# Mutating a minibinder against a calponin-homology domain protein

The target was a calponin-homology (CH) domain-containing protein from Pancrustacea.

Target sequence: MCEESWRDCCAWLTRIGLITQEHRANSPTATVKDLAYNLRDGVQICRLLNLIQPNSLDLKDISQKPQMAQFLCLRNIRTFLQVCKNVFELKDTDLFQPSMLFDLSDFGKVLCTLSKLSSCPKAQRSNIP

Starting binder sequence: NEDEEELIEMVEAAAFEYLREHGGGGDFKELMRRVREWLADLKDEELKEEFLEFMERILRKFQ

A model of the two together, with the target as the first chain:
Amino acid sequence: MCEESWRDCCAWLTRIGLITQEHRANSPTATVKDLAYNLRDGVQICRLLNLIQPNSLDLKDISQKPQMAQFLCLRNIRTFLQVCKNVFELKDTDLFQPSMLFDLSDFGKVLCTLSKLSSCPKAQRSNIP
Amino acid sequence: NEDEEELIEMVEAAAFEYLREHGGGGDFKELMRRVREWLADLKDEELKEEFLEFMERILRKFQ
Repeated sequence: MCEESWRDCCAWLTRIGLITQEHRANSPTATVKDLAYNLRDGVQICRLLNLIQPNSLDLKDISQKPQMAQFLCLRNIRTFLQVCKNVFELKDTDLFQPSMLFDLSDFGKVLCTLSKLSSCPKAQRSNIP
Repeated sequence: NEDEEELIEMVEAAAFEYLREHGGGGDFKELMRRVREWLADLKDEELKEEFLEFMERILRKFQ
């Protein structure tokens, strides 16, 4: 996977307002793991969906502070993927499996999903890069 | 809700501590019996079943 593609993702997440310019993942010394660990619990990627299109999901349906429980993190990630499919119309082939993010077993696939999400019709209608 | 999620967190932590200490040599039937007992107060039956299925998948990795 290209090192530059995860930094492009960080740039997008910063422009849309999910993370700040001062976030650890935006540090010159950061690695792809700094972005991955920020996303692992599923909370941020669920919040991202509402930044792209308000009310895409109800944050009361996710675990807002799951940090100690793998089960709750995986549920959050699964919720994100369901909304990507049902609201943002991503195809099954565009989606990653929850373990690819949580276990970091294929973060490249996670980045691919986020890239597809950033270019989907609803993301383009909101004037968000 | 948050109280039930906190119960899930504590039960998961206890179960994973057991697995960390025993690895594949643990008594997984007893562990699951304890997990079900700890979740007795959890009112959301669907959440409970999802968690139990999750625990079963974790235990398969130790076999």

All structures, and the effect of every mutation, were predicted by computer rather than measured.

## I8M and L47D

The first candidate, I8M with L47D, came out far behind the starting design in the prediction. The binder's Ile8 (helix 1) had rested against the target's Phe71 and Leu72, and its Leu47 (helix 3) against Phe71 and Arg75. The mutant could not be placed reliably. Putting a carboxylate beside an aromatic ring was plausibly costly, though the flexible methionine may have contributed.

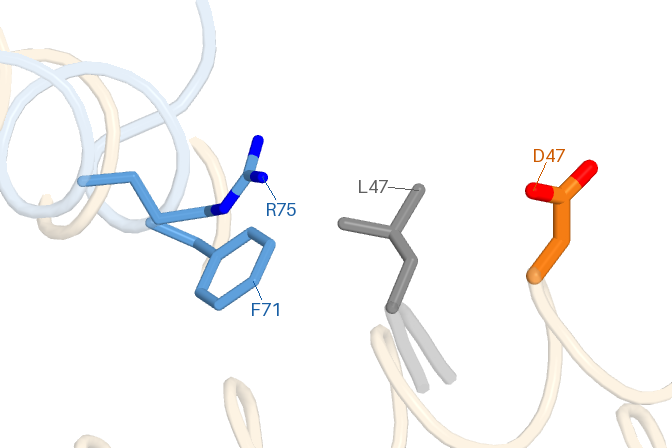
L47D overlaid on the earlier pose, with the old side chain gray, the new one orange, and target Phe71 and Arg75 blue. Dashes in these pictures mark polar contacts in a single prediction; the text goes by what most predictions agree on, which may be fewer bonds.

## E9V and I58K

With E9V and I58K, the design came out ahead and became the incumbent. In binder helix 1, Glu9 had leaned on target Ala69, whereas valine lay against Gln67. In helix 3, Ile58 had only grazed target Gln70, but the longer, polar lysine hydrogen-bonded to it. Either new contact could explain the gain.

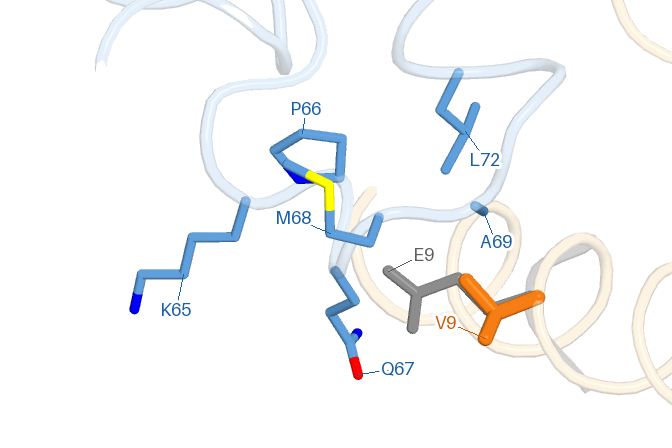
E9V among nearby target residues, including Gln67, Ala69 and Leu72.

## H22Y and F28P

H22Y and F28P finished about level with the incumbent and were not kept. Neither binder position, in helices 1 and 2 respectively, made lasting contact with the target before or after mutation.

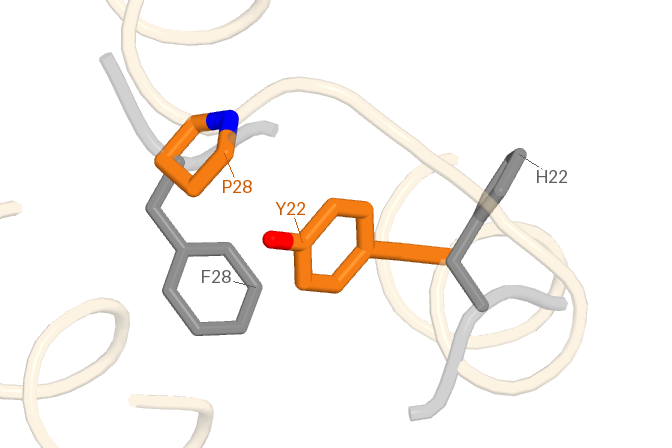
H22Y and F28P, with no target residue near enough to draw.

## E5K and E12Y

Pairing E5K with E12Y, both in helix 1, put the candidate far behind. Binder Glu5 had hydrogen-bonded to target Ser63 and touched Leu72. Binder Glu12 had sat against target Ala69 and Gln70 while hydrogen-bonding to the backbone of Gln70 and Phe71, a role well suited to a carboxylate. No dependable complex emerged, and either loss could have been responsible.

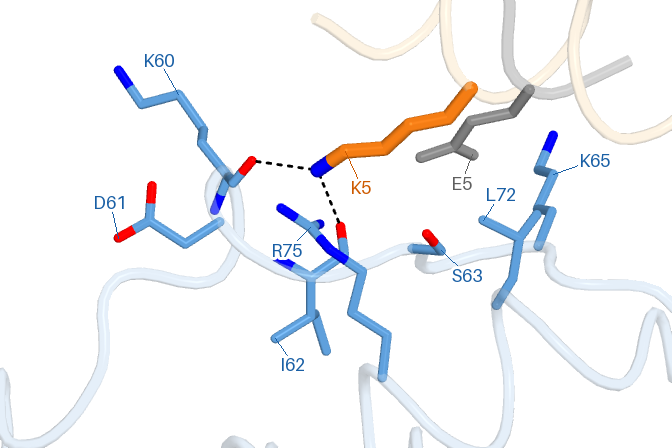
E5K near target residues including Ile62, Ser63 and Leu72.

## E5R and E12A

The candidate carrying E5R and E12A also fell far behind, and its position on the target was uncertain. Alanine is too small to crowd the site as tyrosine might, so the loss of one or both binder glutamates seemed a likelier shared cause than bulk at position 12.

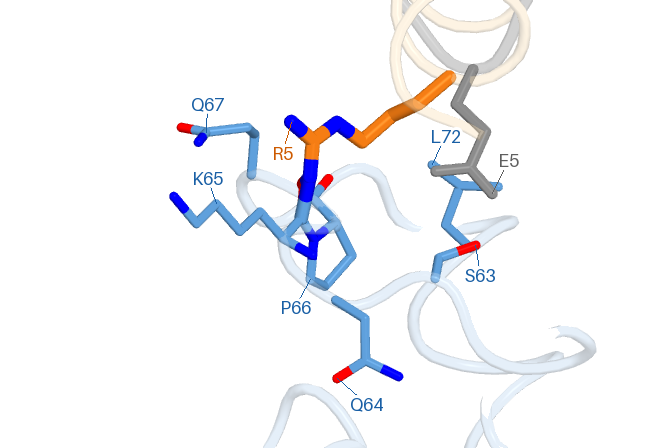
E5R beside the target's Ser63 to Gln67 stretch and Leu72.

## E5K and L47M

E5K combined with L47M came out far behind in the prediction. Binder Met47 kept leucine's contacts with target Phe71 and Arg75. Binder Lys5 still touched target Ser63, but lost Leu72 and hydrogen-bonded to the backbone of Ile62 instead of to Ser63. These shifts cast suspicion on the charge reversal.

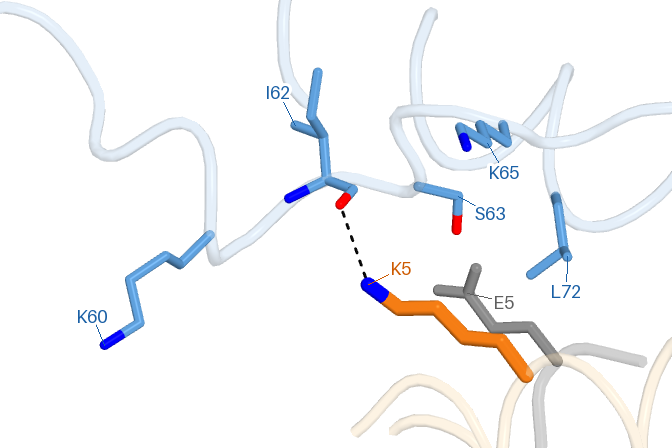
E5K with target Lys60, Ile62, Ser63, Lys65 and Leu72.

## V9Q and E50N

Introducing V9Q and E50N left the design far behind the incumbent. Binder Gln9 retained target Gln67, reached Leu72 and hydrogen-bonded to the Lys65 backbone. In helix 3, neutral Asn50 stayed against target Phe71 but lacked Glu50's salt bridge to Arg75.

Binder Glu5 paired with that arginine instead, while binder Ile8 and Leu47 lost touch with target Phe71 and Arg75, respectively. The new polar contacts apparently did not make up for this rearrangement.

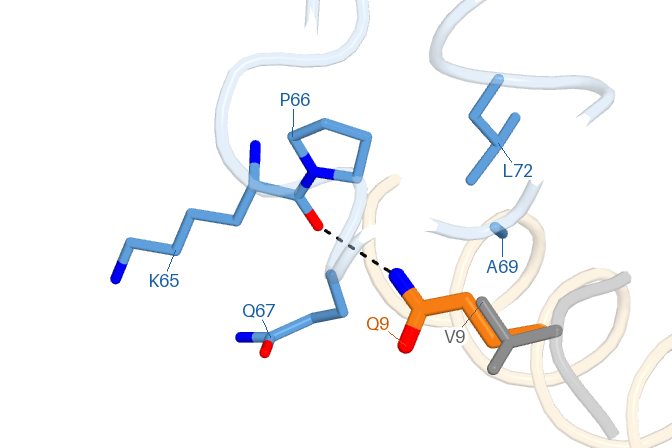
V9Q near target residues including Lys65, Gln67 and Leu72.

## E12I and F16W

The prediction placed E12I with F16W far behind, and gave no trustworthy arrangement of the two proteins. Binder Phe16, in helix 1, had lain against target Gln70. The larger tryptophan may have crowded that spot, and isoleucine's side chain could not reproduce Glu12's hydrogen bonds to the target backbone.

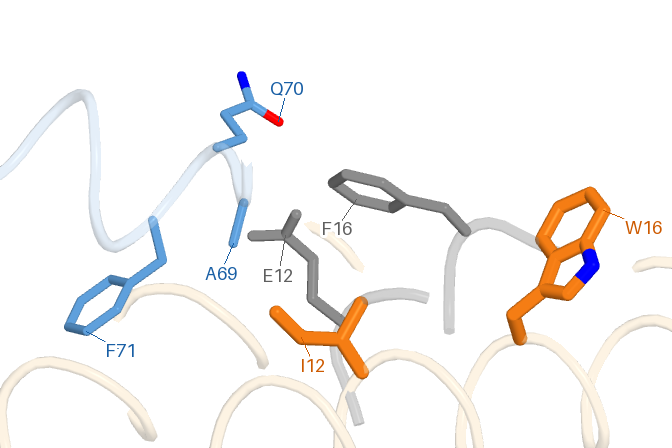
E12I and F16W with target Ala69, Gln70 and Phe71.

## V9I and E12A

A candidate bearing V9I and E12A likewise finished far behind. Binder Ile9 kept target Gln67 and added Leu72, and binder Glu2 gained a salt bridge to target Lys65. Ala12, however, no longer engaged the target consistently. With contacts gained elsewhere, the loss of the glutamate's hold on the target backbone was the most plausible explanation.

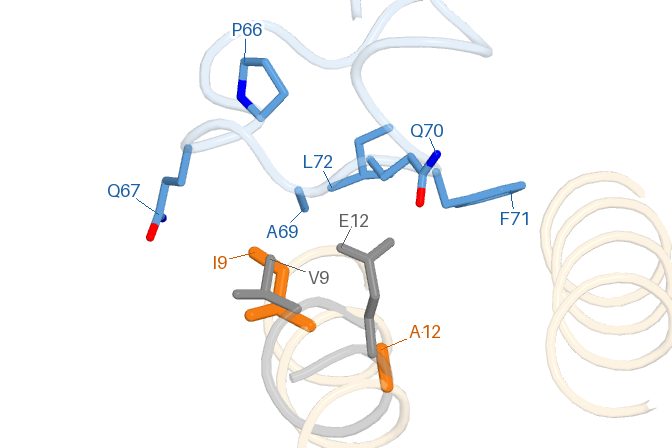
V9I and E12A facing target residues including Gln67, Gln70, Phe71 and Leu72.

## E4D and E5D

E4D and E5D came out ahead, joining E9V and I58K in a new incumbent. Both shortened an acidic side chain in helix 1. Binder position 4 had no persistent target contact in either form, and Asp5 preserved the hydrogen bond to target Ser63 and the packing against Ser63 and Leu72. Aspartate may hold the same interactions with less flexibility, but the contacts themselves did not explain the gain.

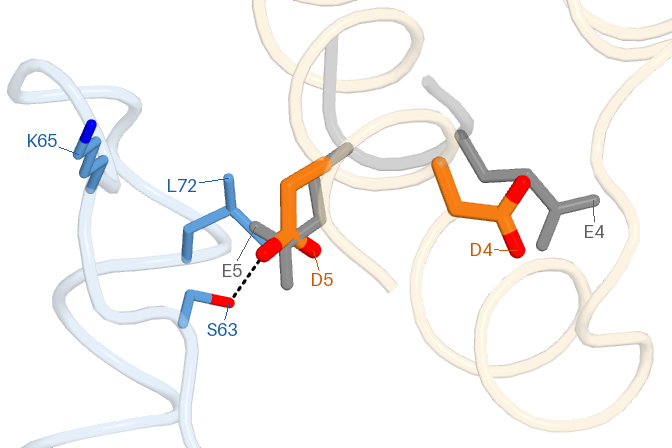
E5D and E4D with target Ser63, Lys65 and Leu72.

## D27N and L47M

Together, D27N and L47M ran roughly even with the new incumbent, which stayed in place. Binder loop position 27 had no regular target partner as either residue. Met47 again met target Phe71 and Arg75, suggesting that a similarly sized hydrophobic side chain could stand in for leucine.

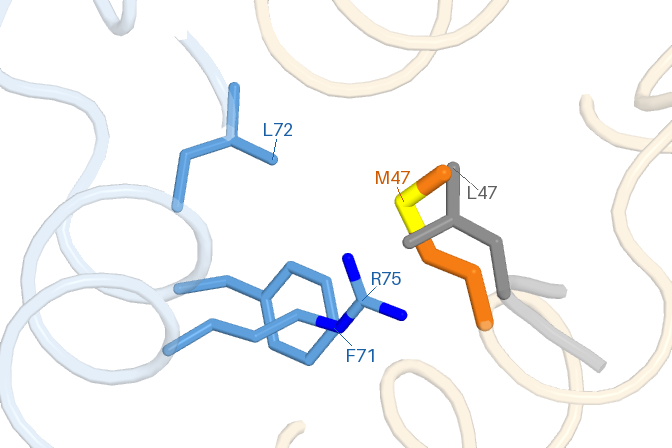
L47M beside target Phe71, Leu72 and Arg75.

## D44N and L47M

D44N with L47M was also about level and was not carried forward. In a binder loop, Asn44 just brushed target Arg75, where Asp44 had made no stable contact. Met47 kept the same partners. Its repeated tolerance strengthened the inference that E5K had caused the earlier setback with L47M.

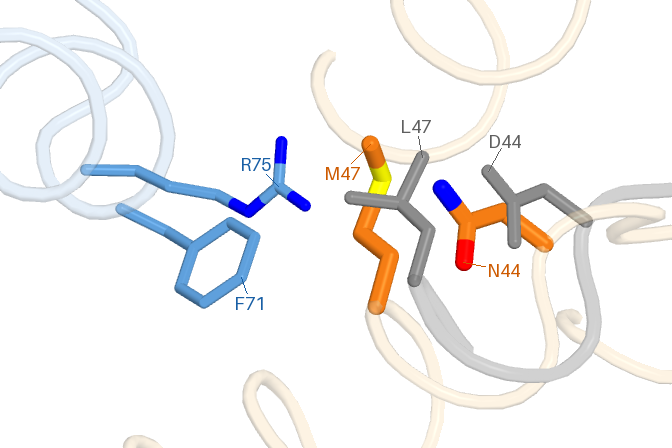
L47M and D44N with target Phe71 and Arg75.

## D5Q and F16A

The D5Q and F16A candidate came out behind the incumbent. Binder Gln5 still touched target Ser63 but lost both the hydrogen bond and the Leu72 contact. Ala16 gave up phenylalanine's marginal contact with target Gln70. More changed at position 5, although the two effects could not be separated.

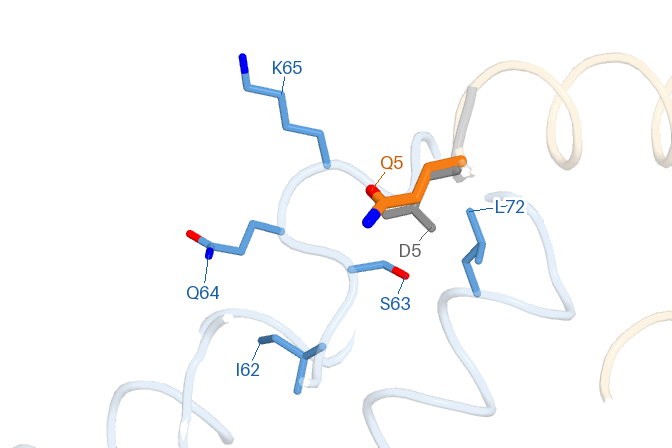
D5Q beside the target's Ile62 to Lys65 stretch and Leu72.

## D5Y and E50L

With D5Y and E50L, the design again fell behind. Binder Tyr5 spread across target Ile62, Ser63 and Leu72 and hydrogen-bonded to Arg75 rather than Ser63. Binder Leu50 stayed against target Phe71 but could form no salt bridge. Broader packing seemed not to compensate for removing the two carboxylates.

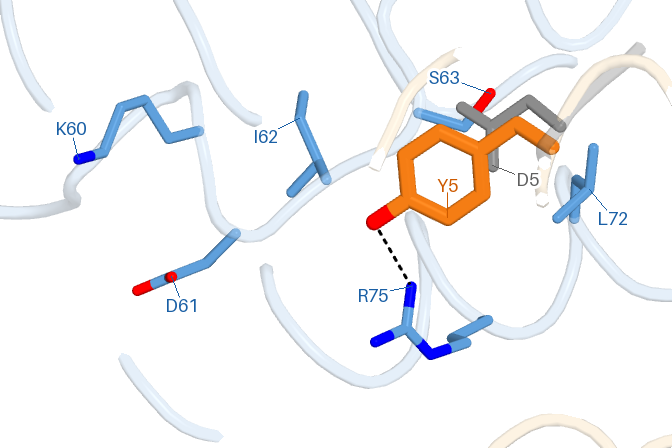
D5Y among target residues including Ile62, Ser63, Leu72 and Arg75.

## D5Q and E12Y

D5Q plus E12Y landed far behind, with no reliable model of the complex. The mutations removed the binder carboxylates that had engaged target Ser63 and the backbone of Gln70 and Phe71. D5Q had cost less alongside F16A, which again suggested that Glu12 was hard to replace.

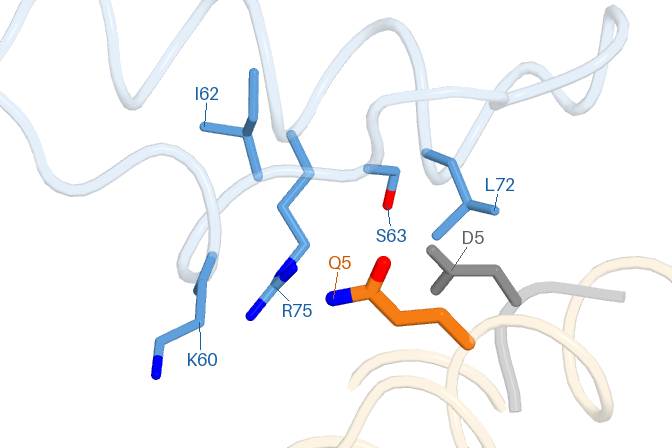
D5Q near target residues including Ser63, Leu72 and Arg75.

## E2I and E50T

E2I and E50T came out far behind in the prediction. Near the binder's N-terminus, Ile2 lost a faint contact with target Lys65. Binder Thr50 kept target Phe71 but lacked the salt bridge to Arg75, and binder Leu47 also parted from that arginine. The same double loss had accompanied E50N, hinting that Glu50 helped position Arg75 against Leu47, although that packing had survived with E50L.

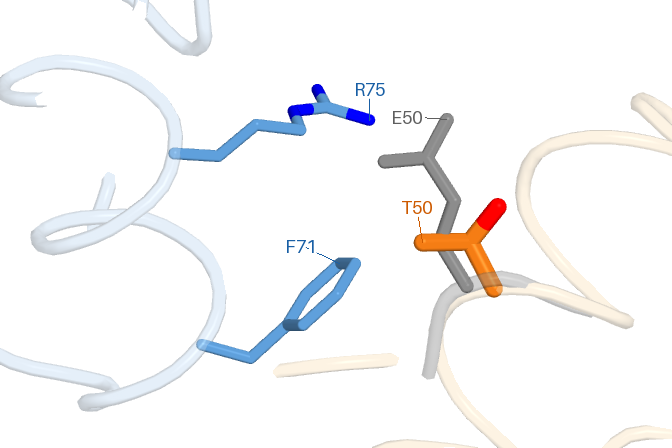
E50T beside target Phe71 and Arg75.

## The final design

The best design overall carried E4D, E5D, E9V and I58K. It came out far ahead of the starting design, with a confidently predicted interface.

Final binder sequence: NEDDDELIVMVEAAAFEYLREHGGGGDFKELMRRVREWLADLKDEELKEEFLEFMERKLRKFQ

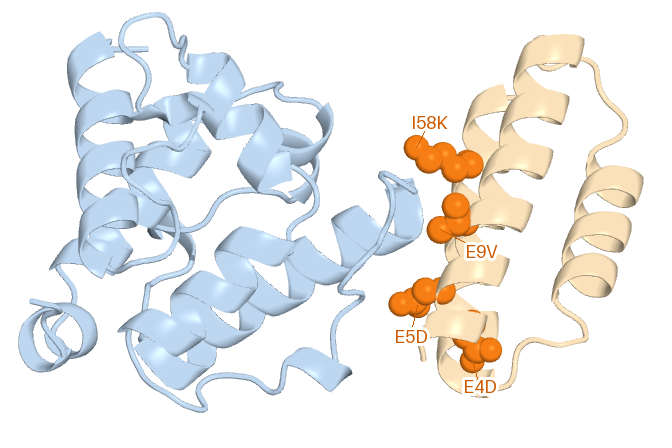
The final complex, with the target pale blue, the binder pale orange, and the side chains from E4D, E5D, E9V and I58K as orange spheres.

## What this target wants from a binder

The predictions favored a hydrophobic patch around target Phe71, built from binder Ile8, Leu47, Phe51 and Phe54. Methionine was tolerated at position 47, and the two phenylalanines were never varied.

Around that patch they favored binder carboxylates: Asp5 or Glu5 for target Ser63, Glu12 for the backbone of Gln70 and Phe71, and Glu50 for Arg75. The pair of aspartates at binder positions 4 and 5 was preferred to glutamates. A small hydrophobic Val9 against target Gln67 and a hydrogen-bonding Lys58 at target Gln70 were likewise favored as a pair.

The predictions argued against removing the acid at binder position 5, 12 or 50, and against combining Asp47 with Met8. Every such candidate fell behind, even when it gained other contacts, although the paired mutations left each residue's individual share an inference.